# Reshaping a nanobody against a Cyclobacteriaceae response regulator

The target was a Cyclobacteriaceae response regulator containing a CheY-like receiver domain and an HTH DNA-binding domain.

Target sequence: MENTKNVLIIEDEILIAEDLAFLLEDMGYRHIGIANNSEKALELFCNHQVDLVLCDININGDKDGIETVQVLLQYKKTPIIYISAFSDQKTVQRAIATSPSSFLTKPYNERSVQIAIDLAVANFSKNSLQLEENETYQKLTQREREIIALIAEGKTSSEIADRLYISPTTAAKHRNNILAKTGCNNTSEVIKLLYS

Starting nanobody, numbered sequentially along its chain: QVQLQESGGGLVQPGGSLRLSCAASGSTSSIFVMGWYRQVPGKERELVATISTSGYTNFADSARGRFTISRGNAKNTVYLQMNNLKPEDTAVYYCWSLSLGGTPSSTWGQGTQVTVSS

Modelled complex:
Amino acid sequence: MENTKNVLIIEDEILIAEDLAFLLEDMGYRHIGIANNSEKALELFCNHQVDLVLCDININGDKDGIETVQVLLQYKKTPIIYISAFSDQKTVQRAIATSPSSFLTKPYNERSVQIAIDLAVANFSKNSLQLEENETYQKLTQREREIIALIAEGKTSSEIADRLYISPTTAAKHRNNILAKTGCNNTSEVIKLLYS
Amino acid sequence: QVQLQESGGGLVQPGGSLRLSCAASGSTSSIFVMGWYRQVPGKERELVATISTSGYTNFADSARGRFTISRGNAKNTVYLQMNNLKPEDTAVYYCWSLSLGGTPSSTWGQGTQVTVSS
Repeated sequence: MENTKNVLIIEDEILIAEDLAFLLEDMGYRHIGIANNSEKALELFCNHQVDLVLCDININGDKDGIETVQVLLQYKKTPIIYISAFSDQKTVQRAIATSPSSFLTKPYNERSVQIAIDLAVANFSKNSLQLEENETYQKLTQREREIIALIAEGKTSSEIADRLYISPTTAAKHRNNILAKTGCNNTSEVIKLLYS
Repeated sequence: QVQLQESGGGLVQPGGSLRLSCAASGSTSSIFVMGWYRQVPGKERELVATISTSGYTNFADSARGRFTISRGNAKNTVYLQMNNLKPEDTAVYYCWSLSLGGTPSSTWGQGTQVTVSS
């Protein structure tokens, strides 16, 4: 992330894509290419070092921009900026569900593009350093991790049992195992240990 | 439809080396990328290394400099050479392929265990 230099543009309207590419080059970024569909996007993404993706949600073809990004992210986690016109709440909700790093609203200019990029890099770095790198968290089972997420939401053992389709006694046993593995005396200490 | 078969996993001491192989069969002419991911219990699978049909390679930071990836002469086999292995490299290693002929699709192998233990 220290060197966010290479950008992939996914946009099927050629004049828009070329204007964006020119803008990015003026700002000191290198665009590695323009992809007008999912197959070209994957071809470029897998054959080049890509540090950032700017992806128009509305592209033609078998897959739209959101579906295209989903396939890209199976291959490699990368900061994603969606470009959208601000009018379709269902489409925005689909995009949000992919946990993008930032959004860019049309119309845009150099300033709004730079802000979107700065946010995307910052958000991507922050998310990558979170819970998954905690050594104590790494020692927990998948079920224990699910329970910790619900504890962080403030759920009781009964509510955890309901959400996970297990008995309250089983939920309490998992909670006790978590305390033993973390060396904590209560769940507040666990959350402080893992999320600090 | 592509099928992937891994081999070469096993137990090794820290500092040792292993070479993983992955052979693809089935509809292999559309394969665009092959590579390796690994999974430690309780974590998501993470990239280790990939190689495209053009020869472009991509490595995770943890693998860069210690691991190399190559394609076999038949082009449907990929090898991961792992040197200077560390206990942190212990995981199930999965072969992965991405095909681009038609609708893009990916396929996973069944995995091979690599254990680095003194």

Nothing here was measured: structures and binding effects alike were predicted by computer.

## Substituting Phe32, Val33, Ser52 and Tyr56

We began with tyrosine in place of the binder's Phe32, phenylalanine in place of Val33, asparagine in place of Ser52 and threonine in place of Tyr56. Between them, the originals had contacted the target's Glu43 and its stretch from Cys46 to Gln49.

Predicted affinity was far lower. No reliable pose emerged, so the cause stayed unclear, and the starting sequence remained our working design.

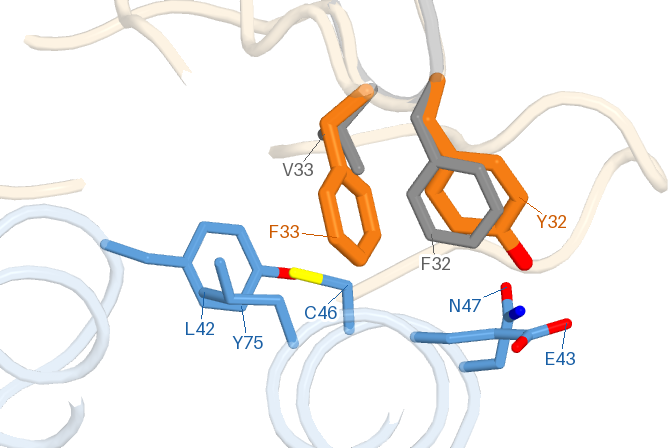
Tyrosine in place of Phe32 and phenylalanine in place of Val33, overlaid on the earlier pose, with old side chains gray, new ones orange and target residues, including Cys46, blue. Each close-up shows one of several predicted models, with close polar atoms joined by dashes; some don't hold up in repeat predictions, and the text doesn't count them.

## Substituting Phe32, Asn58, Leu98 and Leu100

This variant had leucine in place of Phe32, tyrosine in place of Asn58, and phenylalanine in place of both Leu98 and Leu100. Phe32 and the leucines had covered the target helix around Leu42, while Asn58 hydrogen-bonded to target Tyr75.

The modelled interface deteriorated severely, leaving no trustworthy pose. Two new rings may have crowded Leu42, though neither was tested alone.

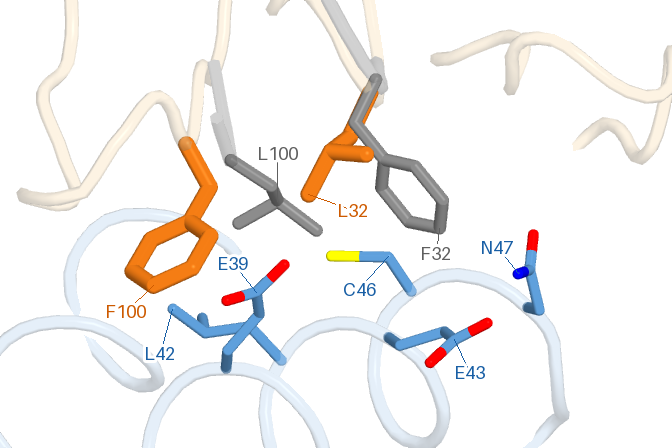
Phenylalanine in place of Leu100 and leucine in place of Phe32, overlaid on the earlier pose near target Leu42 and Glu43.

## Substituting Thr50, Ser52, Ser54 and Leu100

Next came tryptophan in place of Thr50, asparagine in place of Ser52, histidine in place of Ser54 and alanine in place of Leu100. The threonine had hydrogen-bonded to target Tyr75 and both serines to Asn47; the leucine lay against Glu39, Leu42 and Glu43.

Predicted affinity was much lower, and the binder could not be placed with confidence. Enlarging three small polar residues or trimming the leucine could each have contributed.

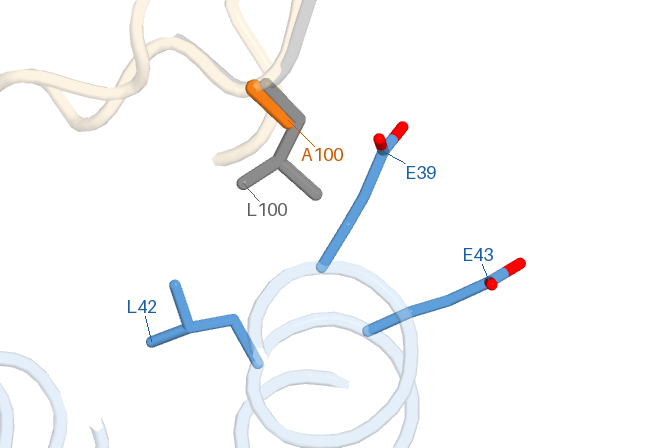
Alanine in place of Leu100, overlaid on the earlier pose beside target Glu39, Leu42 and Glu43.

## Substituting Phe32, Tyr56, Asn58 and Ser106

Here we had leucine in place of Phe32, asparagine in place of Tyr56, tyrosine in place of Asn58 and threonine in place of Ser106. On the target, Phe32 had touched Glu43, Cys46 and Asn47, and Tyr56 had spanned Asn47 to Gln49. Asn58 and Ser106 had hydrogen-bonded to Tyr75 and Gln74, respectively.

The modelled interface improved, and this became the working design. Leu32 settled against target Leu42 and Cys46, Tyr58 lay along Lys76 and Lys77, and Thr106 only grazed Gln74. Asn56 hydrogen-bonded to the target's Cys46 backbone and, through its own backbone, to Tyr75. The binder's Thr50 and Ser52 also switched their hydrogen bonds to target backbone. CDR2 seemed to fit better, although no single substitution could take the credit.

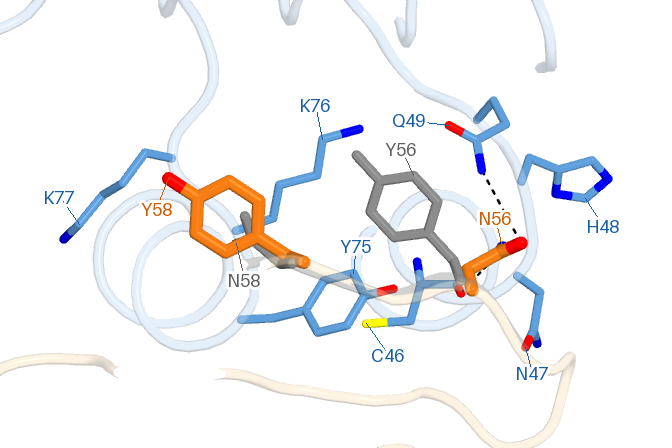
Asparagine in place of Tyr56 and tyrosine in place of Asn58, near target Cys46, Tyr75 and Lys76.

## Valine in place of Asn56

We then tried valine in place of the binder's Asn56, which bridged the target's Cys46 backbone and Tyr75.

This one substitution left predicted affinity far lower, with no dependable pose. Valine has no side-chain hydrogen-bonding group and branches close to the main chain, either of which could have undone the bridge.

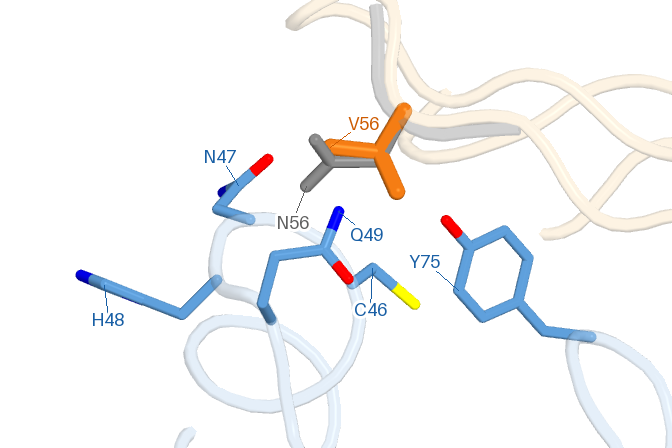
Valine in place of Asn56, overlaid on the earlier pose near target Cys46 and Tyr75.

## Isoleucine in place of Thr50

Thr50 rested against target Tyr75 and hydrogen-bonded to its backbone. This variant carried isoleucine in its place.

The modelled interface deteriorated sharply, and no convincing pose remained. Isoleucine keeps threonine's branching but loses the hydroxyl and adds bulk, so the site probably needed something small and polar.

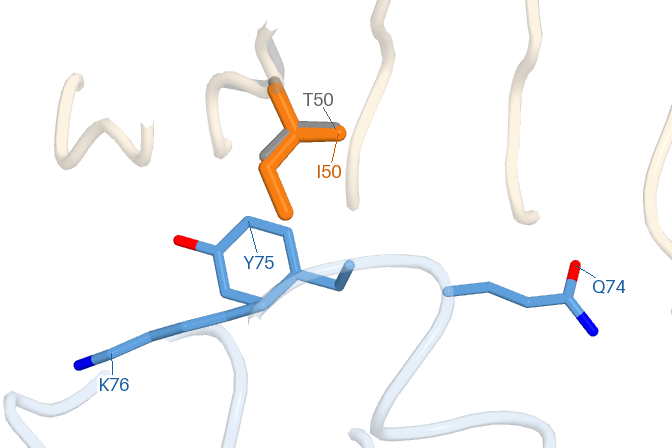
Isoleucine in place of Thr50, overlaid on the earlier pose beside target Tyr75.

## Substituting Ser52, Tyr58 and Thr103

Three substitutions came together: leucine in place of Ser52, tryptophan in place of Tyr58 and valine in place of Thr103. Ser52 had sat between target Cys46 and Tyr75, bonding to the Cys46 backbone. Tyr58 had leaned on Lys76 and Lys77, and Thr103 had hydrogen-bonded to Asp62.

Predicted affinity was far lower, and the pose was uncertain. Two hydrogen-bonding hydroxyls had gone at once, a plausible but unproven cause.

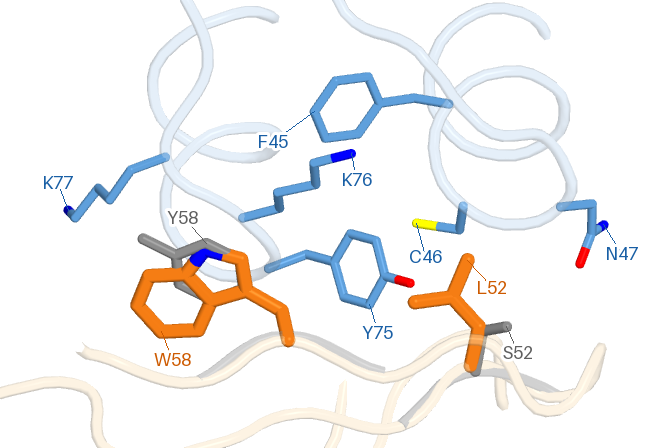
Leucine in place of Ser52 and tryptophan in place of Tyr58, overlaid on the earlier pose near target Cys46, Tyr75 and Lys76.

## Substituting Ser52, Thr53, Ser54 and Thr106

We put arginine in place of Ser52, alanine in place of Thr53, leucine in place of Ser54 and valine in place of Thr106. The serines had bonded to the target's Cys46 backbone and Asn47, while the threonines only brushed Asn47 and Gln74.

The modelled interface deteriorated greatly, yielding no credible pose. Arginine may have been too long for the space between Cys46 and Tyr75, but its effect was not isolated.

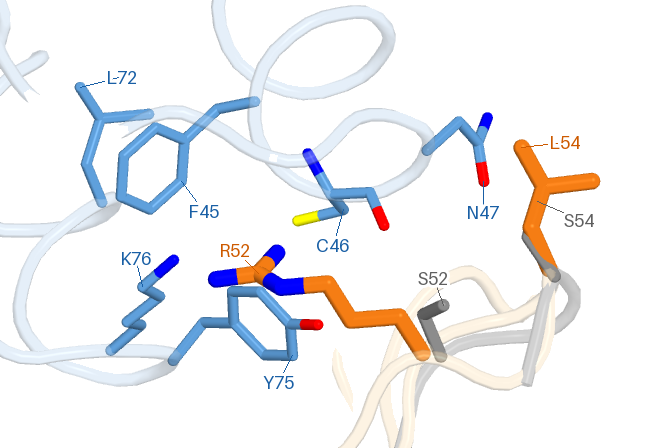
Arginine in place of Ser52 and leucine in place of Ser54, overlaid on the earlier pose near target Cys46, Asn47 and Tyr75.

## Substituting Asn56, Tyr58, Trp96 and Gly102

This variant combined threonine in place of Asn56, isoleucine in place of Tyr58, leucine in place of Trp96 and asparagine in place of Gly102. Asn56 and Tyr58 had held target Cys46 and Tyr75 to Lys77. Trp96 had covered Gln74 and Tyr75, bonding to Gln74, and Gly102 scarcely reached Glu39.

Predicted affinity was much lower, with no firm pose to inspect. Threonine branches like the valine tried at 56, which suggested one cause among several.

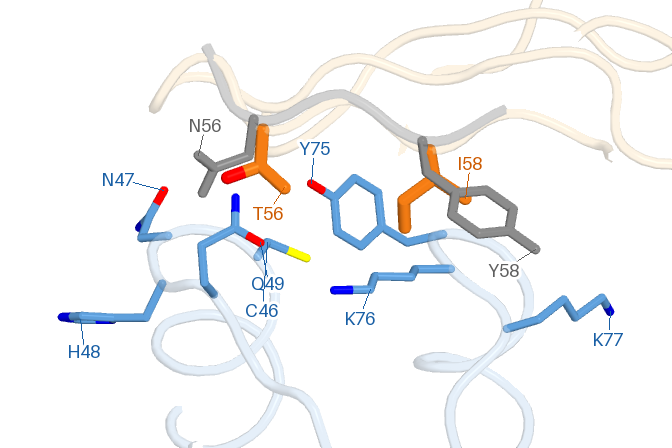
Threonine in place of Asn56 and isoleucine in place of Tyr58, overlaid on the earlier pose near target Cys46, Tyr75 and Lys76.

## Glutamine in place of Tyr58

Next was glutamine in place of Tyr58, whose ring lay against target Lys76 and Lys77.

The modelled interface deteriorated, so tyrosine stayed. Gln58 touched Tyr75 and Lys76, and the binder's Thr50 and Asn56 lost their hydrogen bonds to Tyr75, although new ones formed to target Asn47. A flat ring probably suited the lysines' hydrocarbon stems better and steadied the neighbouring contacts.

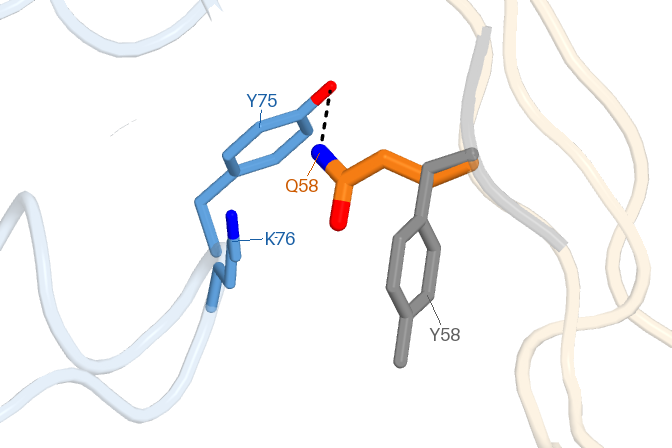
Glutamine in place of Tyr58, beside target Tyr75 and Lys76.

## Asparagine in place of Trp96

In CDR3 we tried asparagine in place of Trp96, which packed against target Gln74 and Tyr75 and hydrogen-bonded to Gln74.

Predicted affinity was higher, and the variant became the working design. Asn96 touched Tyr75 and hydrogen-bonded to it. The binder's Leu47 also reached Tyr75, and Ser52 regained its bond to target Asn47, though Ser52 and Asn56 lost their Tyr75 contacts. The smaller side chain may have let the binder settle differently around that ring.

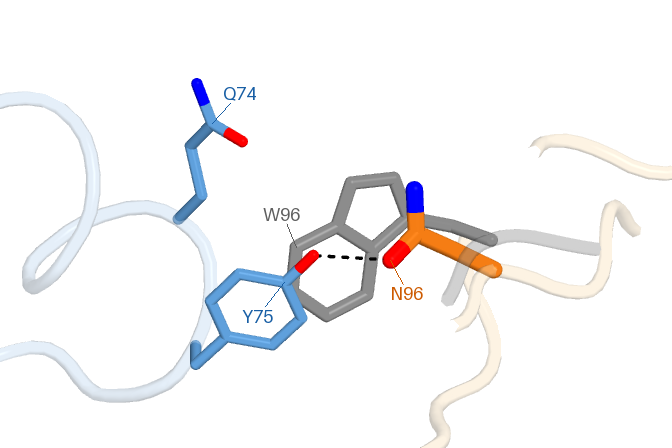
Asparagine in place of Trp96, beside target Gln74 and Tyr75.

## Substituting Val33, Ser54 and Asn96

Then came alanine in place of Val33, asparagine in place of Ser54 and tryptophan in place of Asn96. Val33 had touched target Cys46 and Tyr75, Ser54 had hydrogen-bonded extensively with Asn47, and Asn96 had bonded to Tyr75.

The modelled interface improved, and we carried all three forward. The pose shifted: Ala33 touched only Tyr75, Asn54 simply rested on Asn47, and Trp96 recovered its former contacts. The binder's Ser52 and Asn56 re-engaged Tyr75, and Pro104 reached target Ser38.

This variant also surpassed the earlier Trp96 working design, differing from it only at 33 and 54, so that pair was beneficial together. Perhaps alanine left more room for Tyr75.

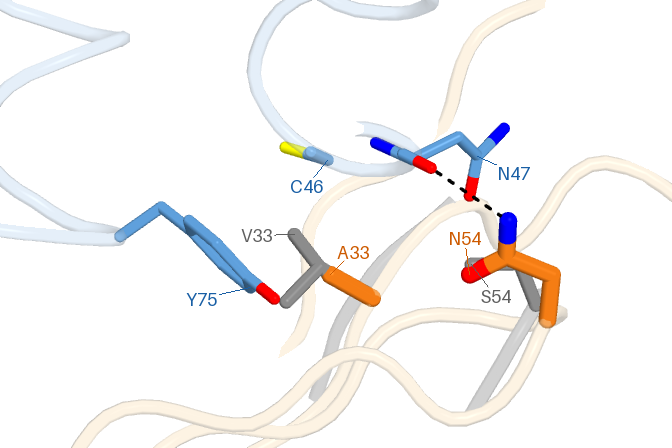
Asparagine in place of Ser54 and alanine in place of Val33, near target Cys46, Asn47 and Tyr75.

## Substituting Leu32, Ile51 and Tyr58

We tried proline in place of Leu32, tyrosine in place of Ile51 and asparagine in place of Tyr58. Leu32 had covered target Leu42, Glu43 and Cys46, Ile51 hardly met Tyr75, and Tyr58 lay on Lys76.

Predicted affinity was lower, and none was kept. Pro32 made no lasting contact, Tyr51 stayed marginal, and Asn58 bonded to Tyr75 while touching Lys76. Losing the leucine's packing was one likely cost.

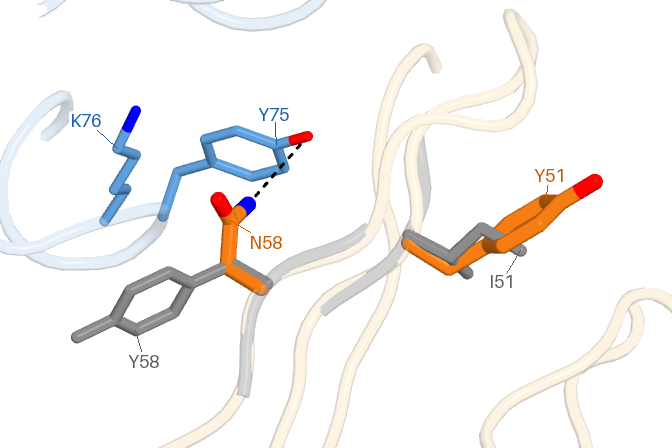
Asparagine in place of Tyr58 and tyrosine in place of Ile51, near target Tyr75 and Lys76.

## Arginine in place of Gly101

Gly101 only skimmed target Glu39, and this variant had arginine in its place.

Predicted affinity was essentially unchanged, so glycine stayed. Despite the opposite charges, arginine also just grazed Glu39 and formed no salt bridge, presumably remaining in solvent.

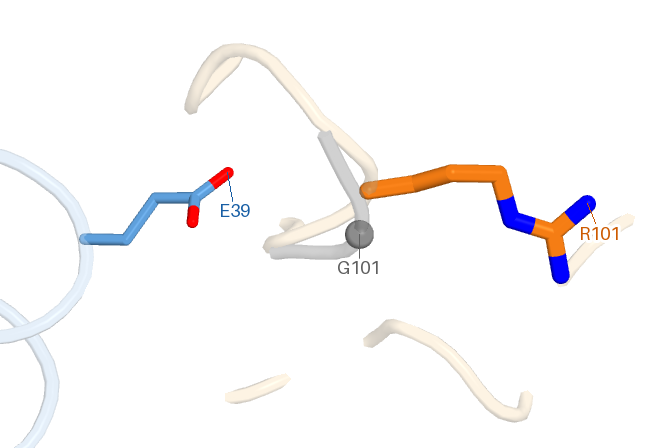
Arginine in place of Gly101, near target Glu39.

## Substituting Asn54, Tyr58 and Leu98

Here we had aspartate in place of Asn54, asparagine in place of Tyr58 and isoleucine in place of Leu98. The originals had packed against target Asn47, Lys76, and Leu42 with Val71, respectively.

The modelled interface deteriorated. Asp54 still touched Asn47, and Asn58 kept Lys76 while bonding to the Tyr75 backbone, but Ile98 reached only Val71. Losing the Leu42 contact or the ring at 58 could have explained the decline.

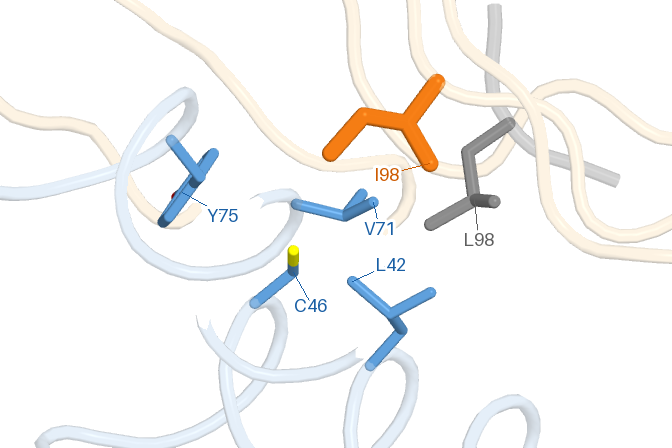
Isoleucine in place of Leu98, near target Leu42 and Val71.

## Glutamine in place of Ser52

We next put glutamine in place of Ser52, which nestled against target Cys46 and Tyr75 and bonded to Asn47 and the Cys46 backbone.

Predicted affinity was far lower. The binder moved, and Gln52 bonded instead to the target's Phe103 backbone and Thr105, away from the original site. The longer side chain apparently could not fit where serine had.

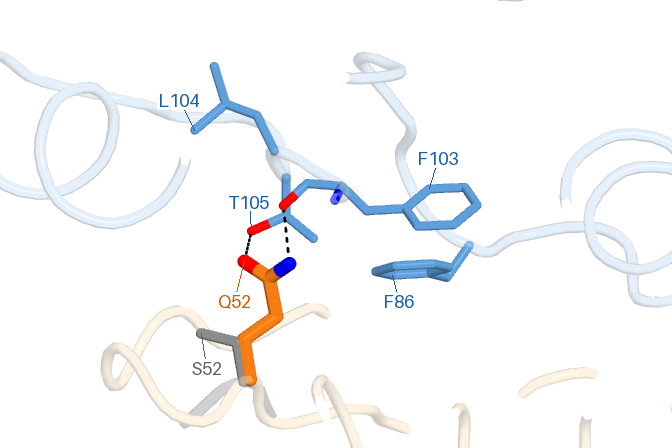
Glutamine in place of Ser52, near target Phe103 and Thr105.

## Threonine in place of Ser52

Another variant had threonine in place of that same Ser52, with its hydrogen bonds to target Cys46 and Asn47.

The modelled interface deteriorated, though less than with glutamine. Thr52 still packed against Cys46 and Tyr75 but made neither bond. The extra methyl group probably turned the hydroxyl away, again suggesting a tight space.

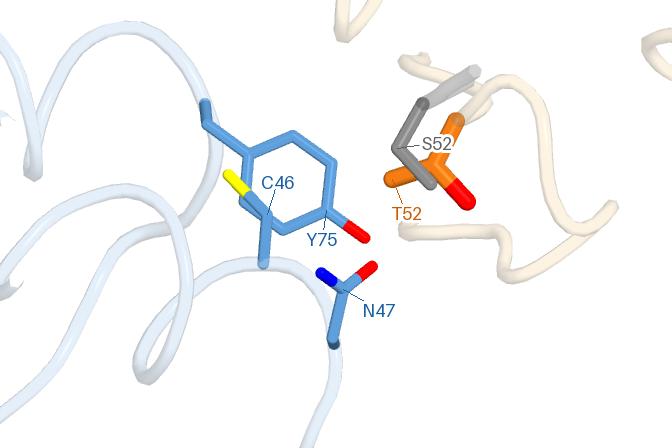
Threonine in place of Ser52, among target Cys46, Asn47 and Tyr75.

## Substituting Leu32, Ala33, Asn54 and Tyr58

This variant carried phenylalanine in place of Leu32, valine in place of Ala33, arginine in place of Asn54 and asparagine in place of Tyr58. The originals had touched the target's Leu42 helix, Tyr75, Asn47 and Lys76, respectively.

Predicted affinity was much lower. In a shifted pose, Phe32 kept only Glu43, Val33 touched Cys46 and Tyr75, and Asn58 barely reached Tyr75. Arg54 formed a salt bridge with Glu43, but the binder's Thr50 and Ser52 lost their bonds to target backbone, which may have outweighed it.

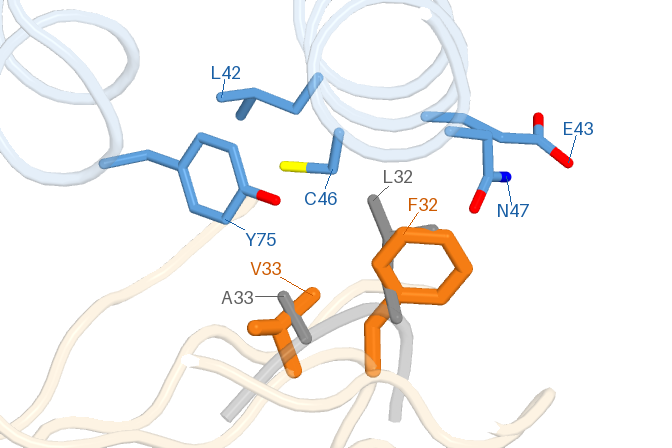
Phenylalanine in place of Leu32 and valine in place of Ala33, near target Glu43, Cys46 and Tyr75.

## What the predictions favored

The best design carried Leu32, Ala33, Asn54, Asn56, Tyr58 and Thr106 as its differences from the start. Its interface was confidently modelled, and its predicted affinity was far higher.

Final sequence: QVQLQESGGGLVQPGGSLRLSCAASGSTSSILAMGWYRQVPGKERELVATISTNGNTYFADSARGRFTISRGNAKNTVYLQMNNLKPEDTAVYYCWSLSLGGTPSTTWGQGTQVTVSS

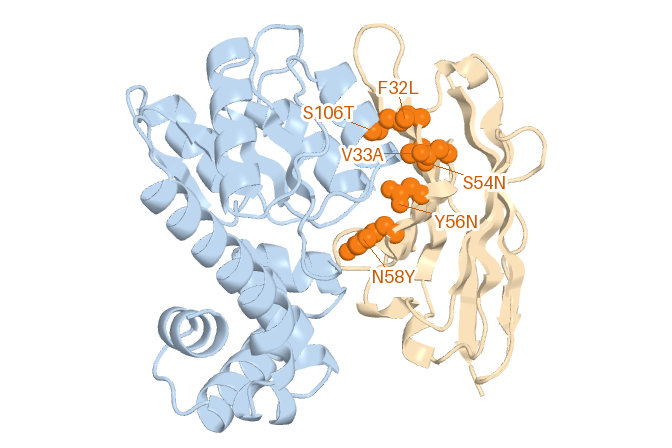
The final complex, with the target pale blue, the binder pale orange and side chains that differ from the start as orange spheres.

The predictions favored compact polar CDR2 residues around the target's Cys46 and Tyr75: threonine at binder position 50, serine at 52 and asparagine at 56, each bonding to target backbone. An aromatic ring at 58 suited target Lys76.

Leucines at binder positions 32, 98 and 100 covered target Leu42, while Thr103 bonded to Asp62 and Pro104 added packing nearby, although none was tested alone. Beside target Gln74 and Tyr75, position 96 accepted asparagine or tryptophan, the latter alongside Ala33 and Asn54 in the best design.

The things to avoid were branched hydrophobic residues at 50 and 56, anything larger than serine at 52, and giving up the ring at 58. Adding positive charge near the target's glutamates brought no predicted gain in the variants tried.